# Reading an Interface Swap by Swap: A Minibinder for RNA 2',3'-Cyclic Phosphodiesterase

The target is RNA 2',3'-cyclic phosphodiesterase from Paracoccaceae; the sequence may be one domain of it.

Target sequence: MRVFLGLELPAHIRSQLVLQQFLLPVKRKLPPENFHITLVFLGEAENTQLEALDEGLSRLQVPEFTLRLEGLGLYGKSKPHNLHACVSPAPELMALHQKLMRLARVAGFTPEARRYSPHVTLSYLRAGSFDQGELEAAVVRDAAFRSEPFAVSEIALFRSHLRADGAEYDVLERYPLSASGRDVKL

The binder is a 65-residue minibinder with three helices.

Starting binder sequence: MSESLIEQLFKLLLRYVGGPEAPKVDVEKEYKFFKKFVERRGFSDEELESLYLAIEAFLEAIERR

Predicted starting complex, target first:
């Protein structure tokens, strides 16, 4: 099975992203159940790898933190293929990514060591199905997009299913982060 | 009995984004965040109505498939 680690988004963030999809000149809108931030791509997984990964994730000691989405972007410089929301810089997110990369390697995965650029895909773009100048102008116009901040309180292990019309994701397991705070005082 | 346009838009979107998990959503908290986001964007009533109608038509189209 193909798997990755990622962040689910709360309902108010998914609502803000759907509004953003309707403000942009794109025909293909990702359904909100597919919105996520990828932490680590794992690829094809064997049962022993999944068991080792689950053990490490169940013992994870990382405090909760806050994220915000800010700005829009396009992947594919000359041939745009991915319209996305960008993630505001967050040292906690980058640290979590690196820790999960290490856990994945200990579990026997070989995730690619490339620069981590967190984002939320809003639309996959097909060459010839959009006006590139219009899309780029809309992205510049909406560069002030900012979500409300949201708490990151857990991570998810996703299974990716290949479908005729795109990928579909299932959550296999969720792993809570440590509550940020201190003992409740009377 | 009248609802604001922002509240109507939120309820419409919650139908779409909530999916099978909708009953688990803290509606008051999620609306507070959604309202803040929409107010910061500064949409006119005409823009909010246009967004509502476009999203409503889209949802009706996907429900008929």
């Amino acid at each position: 099975m193909r798997v990755f680690l990622g962040l689910e988004l709360p309902a108010h963030i998914r609502s803000q992203l759907v509004l953003q999809q309707f403000l942009l000149p794109v025909k293909r809108k990702l359904p909100p159940e597919n919105f996520h931030i990828t932490l680590v791509f794992l690829g094809e997984a064997e049962n022993t790898q999944l068991e080792a990964l689950d053990e490490g994730l169940s013992r994870l000691q990382v405090p909760e933190f806050t994220l915000r989405l800010e700005g829009l972007g396009l992947y594919g410089k000359s041939k745009p293929h991915n319209l996305h929301a960008c993630v505001s810089p967050a040292p906690e997110l980058m640290a979590l990514h690196q820790k999960l990369m290490r856990l994945a390697r200990v579990a026997g995965f070989t995730p690619e060591a490339r620069r981590y650029s967190p984002h939320v895909t809003l639309s996959y773009l097909r060459a010839g199905s959009f006006d590139q100048g219009e899309l780029e102008a809309a992205v510049v116009r909406d560069a002030a997009f900012r979500s409300e901040p949201f708490a990151v309180s857990e991570i998810a292990l996703f299974r990716s299913h290949l479908r005729a019309d795109g990928a579909e994701y299932d959550v296999l397991e969720r792993y809570p982060l440590s509550a940020s705070g201190r003992d409740v005082k009377l | 009995m009248s609802e604001s346009l922002i509240e109507q838009l939120f309820k419409l979107l919650l139908r779409y984004v909530g999916g099978p998990e909708a009953p688990k959503v803290d509606v008051e908290k999620e609306y507070k965040f959604f309202k803040k986001f929409v107010e910061r964007r500064g949409f006119s009533d005409e823009e909010l109505e246009s967004l509502y109608l476009a999203i409503e038509a889209f949802l009706e189209a996907i429900e008929r498939r």

Structures and outcomes alike are computed, not measured: each effect comes from comparing how a structure prediction model rated the interfaces.

## The site

The target offered a mostly greasy helical surface, including A11, V18, L19, F22 and L23, with P32 beside it. Around this lay polar and charged residues: H12, R14, Q16, Q20, D142, R146 and E148.

In the starting model, binder helix 1 placed L9 and L13 near L19, Y16 against V18 and P32, and V17 against A11, R14 and P32. The backbone of V17 also hydrogen-bonded to R14. On helix 2, E30 hydrogen-bonded to H12, F33 met H12 and E148, and F34 and F37 covered L19. K36 lay against E148, R40 formed a salt bridge with it, and R41 formed one with D142. F43, in a loop, and L51, on helix 3, touched L23; I55 and F58, also on helix 3, touched F22.

## Y16I, V17E and F37N

The first mutant combined two helix 1 swaps, Y16I and V17E, with F37N on helix 2. The result was a large predicted loss, and the parent sequence stayed as it was. Y16 and V17 had both packed against P32, while F37 had covered Q16, L19 and F145 to S147. No reliable binding pose emerged for the mutant. A likely reason is that charged E17 and polar N37 suited these greasy contacts poorly.

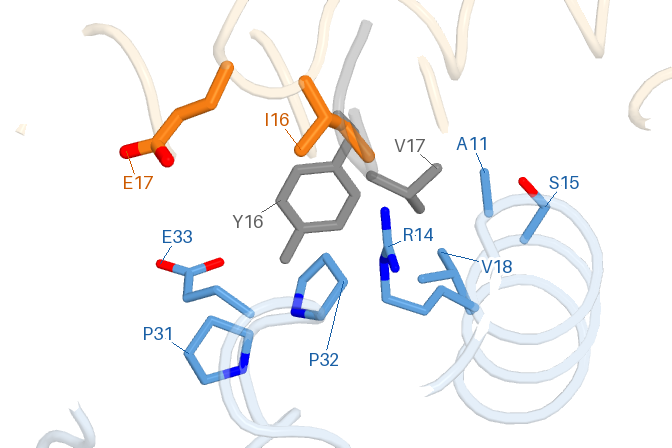
Y16I and V17E laid onto the parent's pose, near target residues R14, V18 and P32, with old side chains gray, new ones orange and the target's residues blue. Only one of the repeated predictions is pictured each time, with dashes for its possible hydrogen bonds; the description keeps to bonds found in a majority of the models.

## Y16W, K36L, R41E and F58Y

This mutant carried Y16W on helix 1, K36L and R41E on helix 2, and F58Y on helix 3. It too brought a large predicted loss, so the parent was kept. In the parent, K36 lay against the target's E148 and R41 paired with D142. The mutant's placement was too uncertain to read new contacts. R41E probably hurt by setting a negative charge where a positive one had met D142, though the other swaps may have contributed.

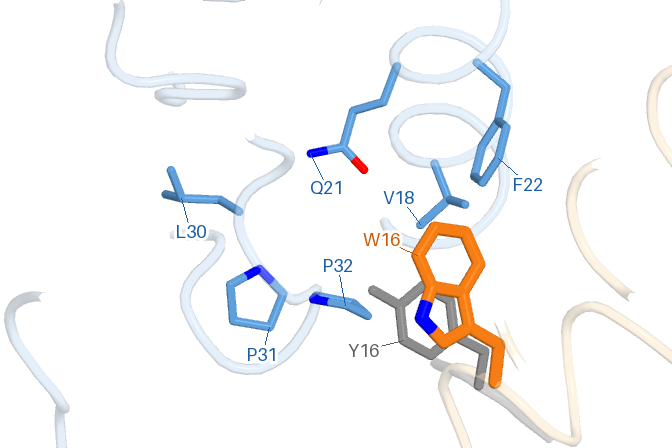
Y16W laid onto the parent's pose, with target residues V18, F22 and P32 among those drawn.

## L9M, V17M and F34N

Here L9M and V17M changed helix 1, and F34N changed helix 2. The model predicted a heavy loss, leaving the parent unchanged. L9 and F34 had both packed on the target's L19, and V17 on A11, R14 and P32. The complex could not be placed with confidence. Polar N34 was perhaps a poor partner for L19, but the methionines cannot be cleared of blame.

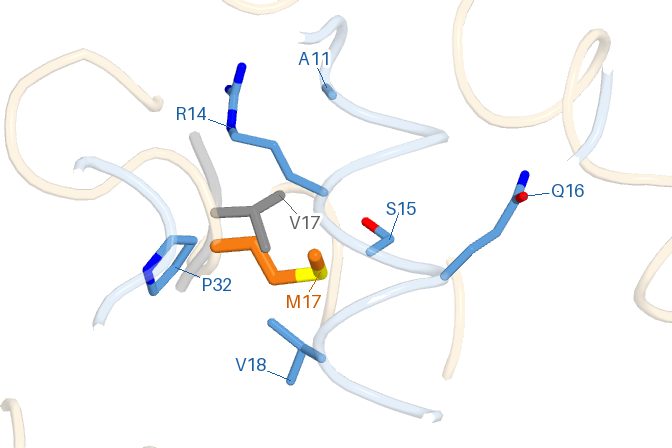
V17M laid onto the parent's pose, beside target residues A11, R14 and P32.

## L14V, V17T, G18A and F43V

Three neighboring helix 1 swaps, L14V, V17T and G18A, were joined by F43V in the loop. The mutant showed a clear predicted loss and was set aside. T17 still met the target's R14 and P32 but lost A11 and the backbone hydrogen bond to R14. V43 made only slight contact with L23, and the unchanged L13 lost L19. The smaller V43 probably filled less space than phenylalanine had.

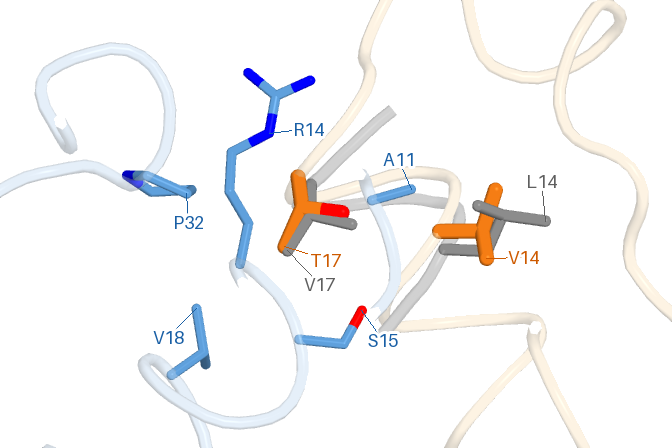
V17T and L14V near target residues A11, R14, S15 and P32.

## K36R, R40S and F58I

The next mutant had K36R and R40S on helix 2 and F58I on helix 3. This was a predicted loss, plain but not among the largest, and the parent remained. R36 kept its place against the target's E148 and added a salt bridge, and I58 still packed on F22. S40, however, lost both the salt bridge with E148 and the hydrogen bond to the backbone of R146. Serine is short and uncharged, which plausibly explains that gap.

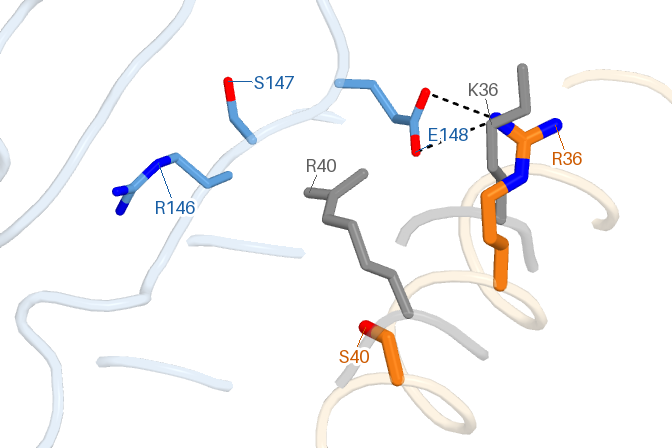
R40S and K36R beside target residues R146, S147 and E148.

## V17Q, G18D and E30A

V17Q and G18D sat side by side on helix 1, with E30A on helix 2. Together they gave a large predicted loss, so nothing was carried forward. E30 had hydrogen-bonded to the target's H12, and V17 had packed on A11 and P32. No dependable pose was found. Alanine cannot replace glutamate's side-chain hydrogen bonds, a likely part of the cost.

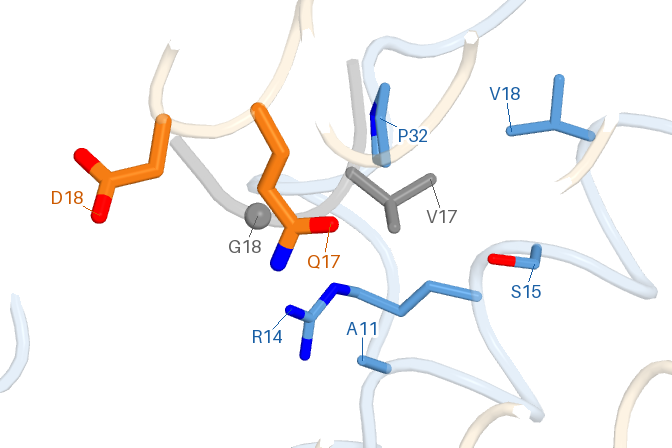
V17Q and G18D laid onto the parent's pose, near target residues A11, R14 and P32.

## V17L, G18Y, F33Q and E46D

This set paired V17L and G18Y on helix 1 with F33Q on helix 2 and E46D on helix 3. A predicted loss of moderate size followed, and the parent held. Y18 gained packing on the target's A11, whereas L17 lost A11 and the backbone hydrogen bond to R14. Q33 hydrogen-bonded to H12 but gave up E148. Position 46 touched nothing before or after. The extra bulk of L17 may have disturbed a close fit.

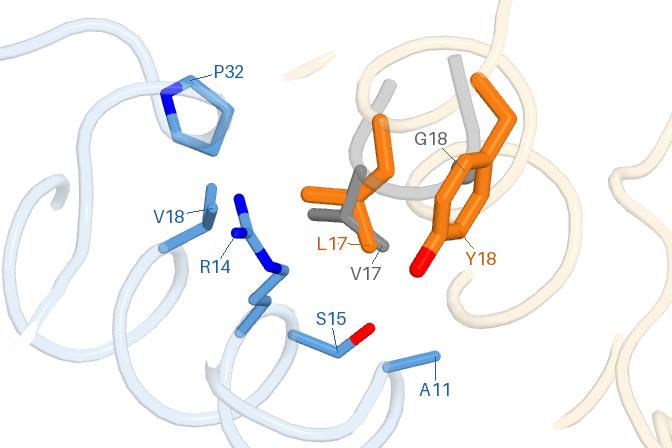
V17L and G18Y around target residues A11, R14 and P32.

## V17Y, F33Y and F37N

V17Y on helix 1 was combined with F33Y and F37N on helix 2. The mutant suffered a large predicted loss, and the parent sequence was retained. F33 had met the target's H12 and E148, and F37 had spanned Q16, L19 and F145 to S147. The model gave no trustworthy arrangement for the new side chains. Tyrosine is much larger than valine, so crowding at position 17 is one plausible cause, alongside the loss of F37's greasy ring.

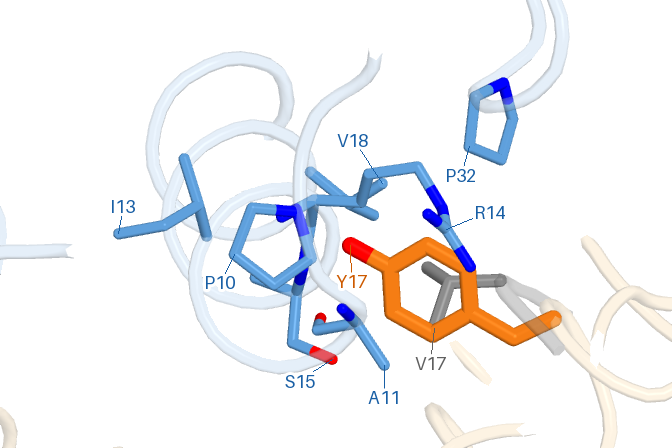
V17Y laid onto the parent's pose, with target residues A11, R14 and P32 among those drawn.

## L13F, E30Q, F33Y and A54V

One swap fell on helix 1 (L13F), two on helix 2 (E30Q and F33Y) and one on helix 3 (A54V). A large predicted loss resulted, and the parent was kept. L13 had nestled against the target's S15, V18 and L19, and E30 had bonded to H12, while A54 only grazed F22. The binding pose was unclear. Phenylalanine may have been too bulky for L13's place, but no swap was tested alone.

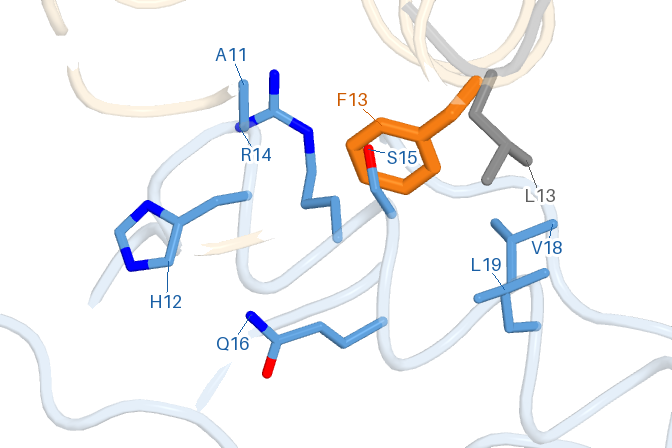
L13F laid onto the parent's pose, near target residues S15, V18 and L19.

## L9T, L13D and R41I

L9T and L13D altered helix 1, and R41I altered helix 2. The predicted loss was again large, and the parent stood. L9 and L13 had both packed on the target's L19, while R41 had bonded to Q20 and D142. The mutant yielded no convincing pose. The charge of D13 beside V18 and L19 was probably costly, and I41 could not form a salt bridge.

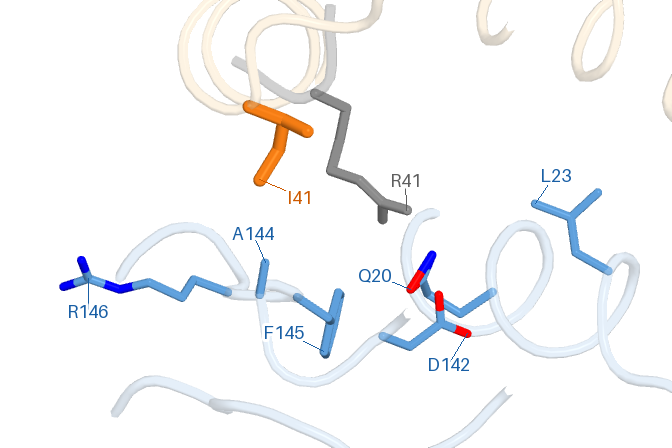
R41I near target residues Q20 and D142.

## L14W, R40F, I55L and F58Y

This mutant brought L14W on helix 1, R40F on helix 2, and I55L and F58Y on helix 3. It gave a plain predicted loss and was not adopted. W14 packed on the target's A11, and F40 on A144, but R40's bonds to E148 and R146 were gone. L55 only brushed V18 and F22, and Y58 traded F22 for faint contact with K29 and P31. Uncharged F40 could not replace arginine's salt bridge, which may account for some of the loss.

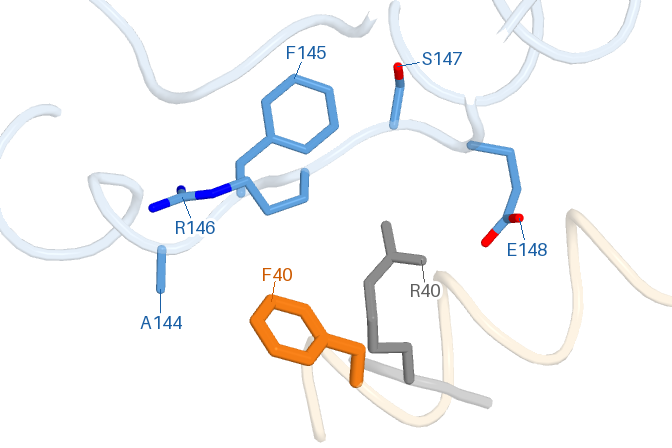
R40F beside target residues A144, R146 and E148.

## Q8K, G18F, K36R and F58V

Q8K and G18F changed helix 1, K36R helix 2 and F58V helix 3. This mutant earned a clear predicted gain and became the new parent sequence. F18 packed on the target's A11, where G18 had barely reached R14. R36 formed a salt bridge with E148, and V58 kept F22. F43 also reached L19, and I55 reached V18, although E30 lost its packing on H12 and R41 its hydrogen bond to Q20. The added greasy surface of F18 may have helped, but the swaps were not separated; K8 made no contact.

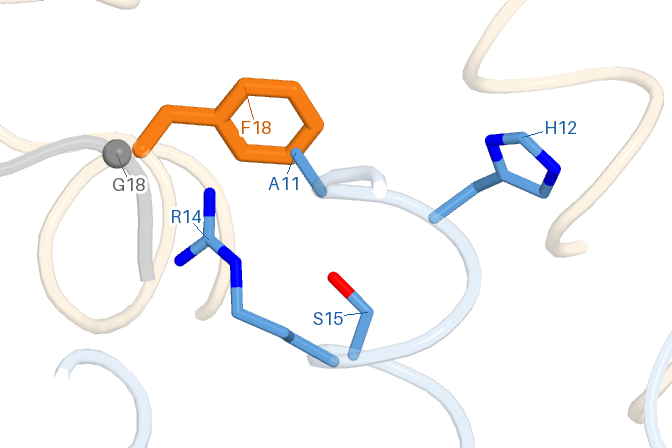
G18F near target residues A11, H12, R14 and S15.

## I6E, E7K and K32R

I6E and E7K lay near the start of helix 1, and K32R on helix 2. A further predicted gain followed, and all three were carried into the parent. None of these positions touched the target before or after. Elsewhere, L13 packed on the target's S15, F37 on Q20 and E47 on L23. The contacts do not show how the swaps led to this.

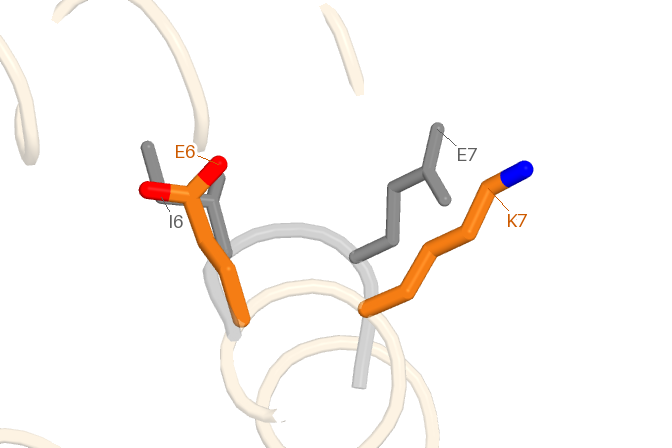
I6E and E7K, with no target residue close enough to be drawn.

## L13S, F34W, R36N and F43K

Against this updated parent, L13S on helix 1 was tried with F34W and R36N on helix 2 and F43K in the loop. It produced a large predicted loss, so the parent was unchanged. L13, F34 and F43 had all packed on the target's L19, and R36 had paired with E148. No pose could be trusted. Small, polar S13 and charged K43 probably weakened the greasy contacts, while neutral N36 could not keep the salt bridge.

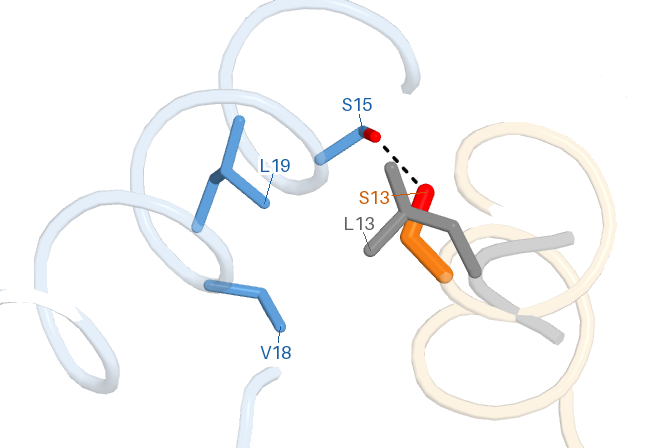
L13S beside target residues S15, V18 and L19.

## F37A, R40Y and I55V

The last mutant joined F37A and R40Y on helix 2 with I55V on helix 3. It met a large predicted loss, and the parent remained. A37 held only the target's Q16, losing L19, Q20 and F145. Y40 packed on R146 but lost the salt bridge with E148, and V55 kept F22 but not V18. Alanine's small side chain likely explains the lost reach at position 37.

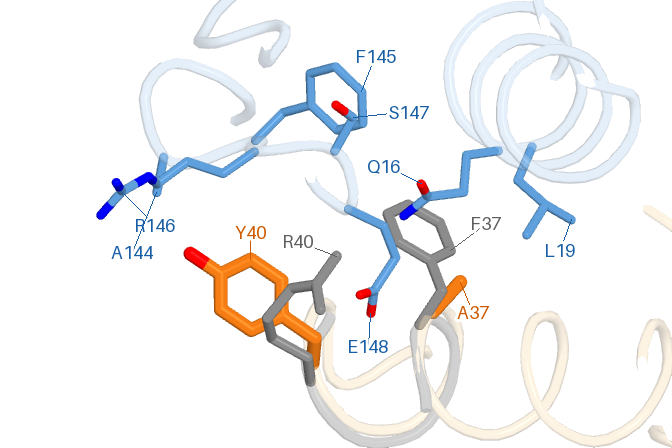
F37A and R40Y near target residues L19, F145, R146 and E148.

## The final design

The best design was the parent carrying Q8K, G18F, K36R and F58V, then I6E, E7K and K32R. Its predicted gain over the starting sequence was large, and its modelled interface was confident.

Final binder sequence: MSESLEKKLFKLLLRYVFGPEAPKVDVEKEYRFFKRFVERRGFSDEELESLYLAIEAVLEAIERR

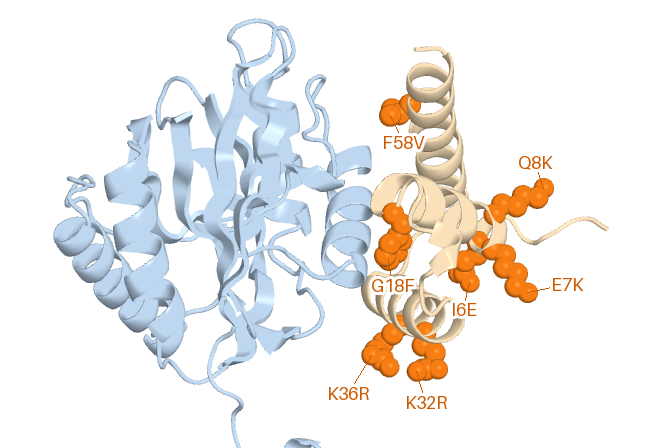
The whole final complex, with the target pale blue, the binder pale orange and the side chains that differ from the start shown as orange spheres.

## What this target wants from a binder

The predictions favor a greasy core on helix 1. L9 and L13 served L19, and every replacement tried at either position came with a large loss. V17 seemed to need its modest size: smaller, larger, polar and charged substitutes all accompanied losses. At position 18, phenylalanine came with a gain, whereas alanine, aspartate and tyrosine did not. Tyrosine reached A11 too, so that contact alone is not the answer.

On helix 2, they favor aromatic residues at 33, 34 and 37, with F37 offering broad cover. Arginine at 40 looks valuable for E148 and R146: serine, phenylalanine and tyrosine each lost its salt bridge. A positive charge at 36 also suits E148, though K36R appeared in both a losing and a winning set. R41 is less settled. Its swaps accompanied losses, yet in the final model it sat near the target's like-charged R141.

Around L23 and F22, they favor greasy residues at 43, 51 and 55. Position 58 is more tolerant, since isoleucine and valine both kept F22.

What to avoid is polar or negative side chains facing V18 and L19, and the loss of positive charge facing E148. Because swaps were always tested together, these are leanings, not proofs.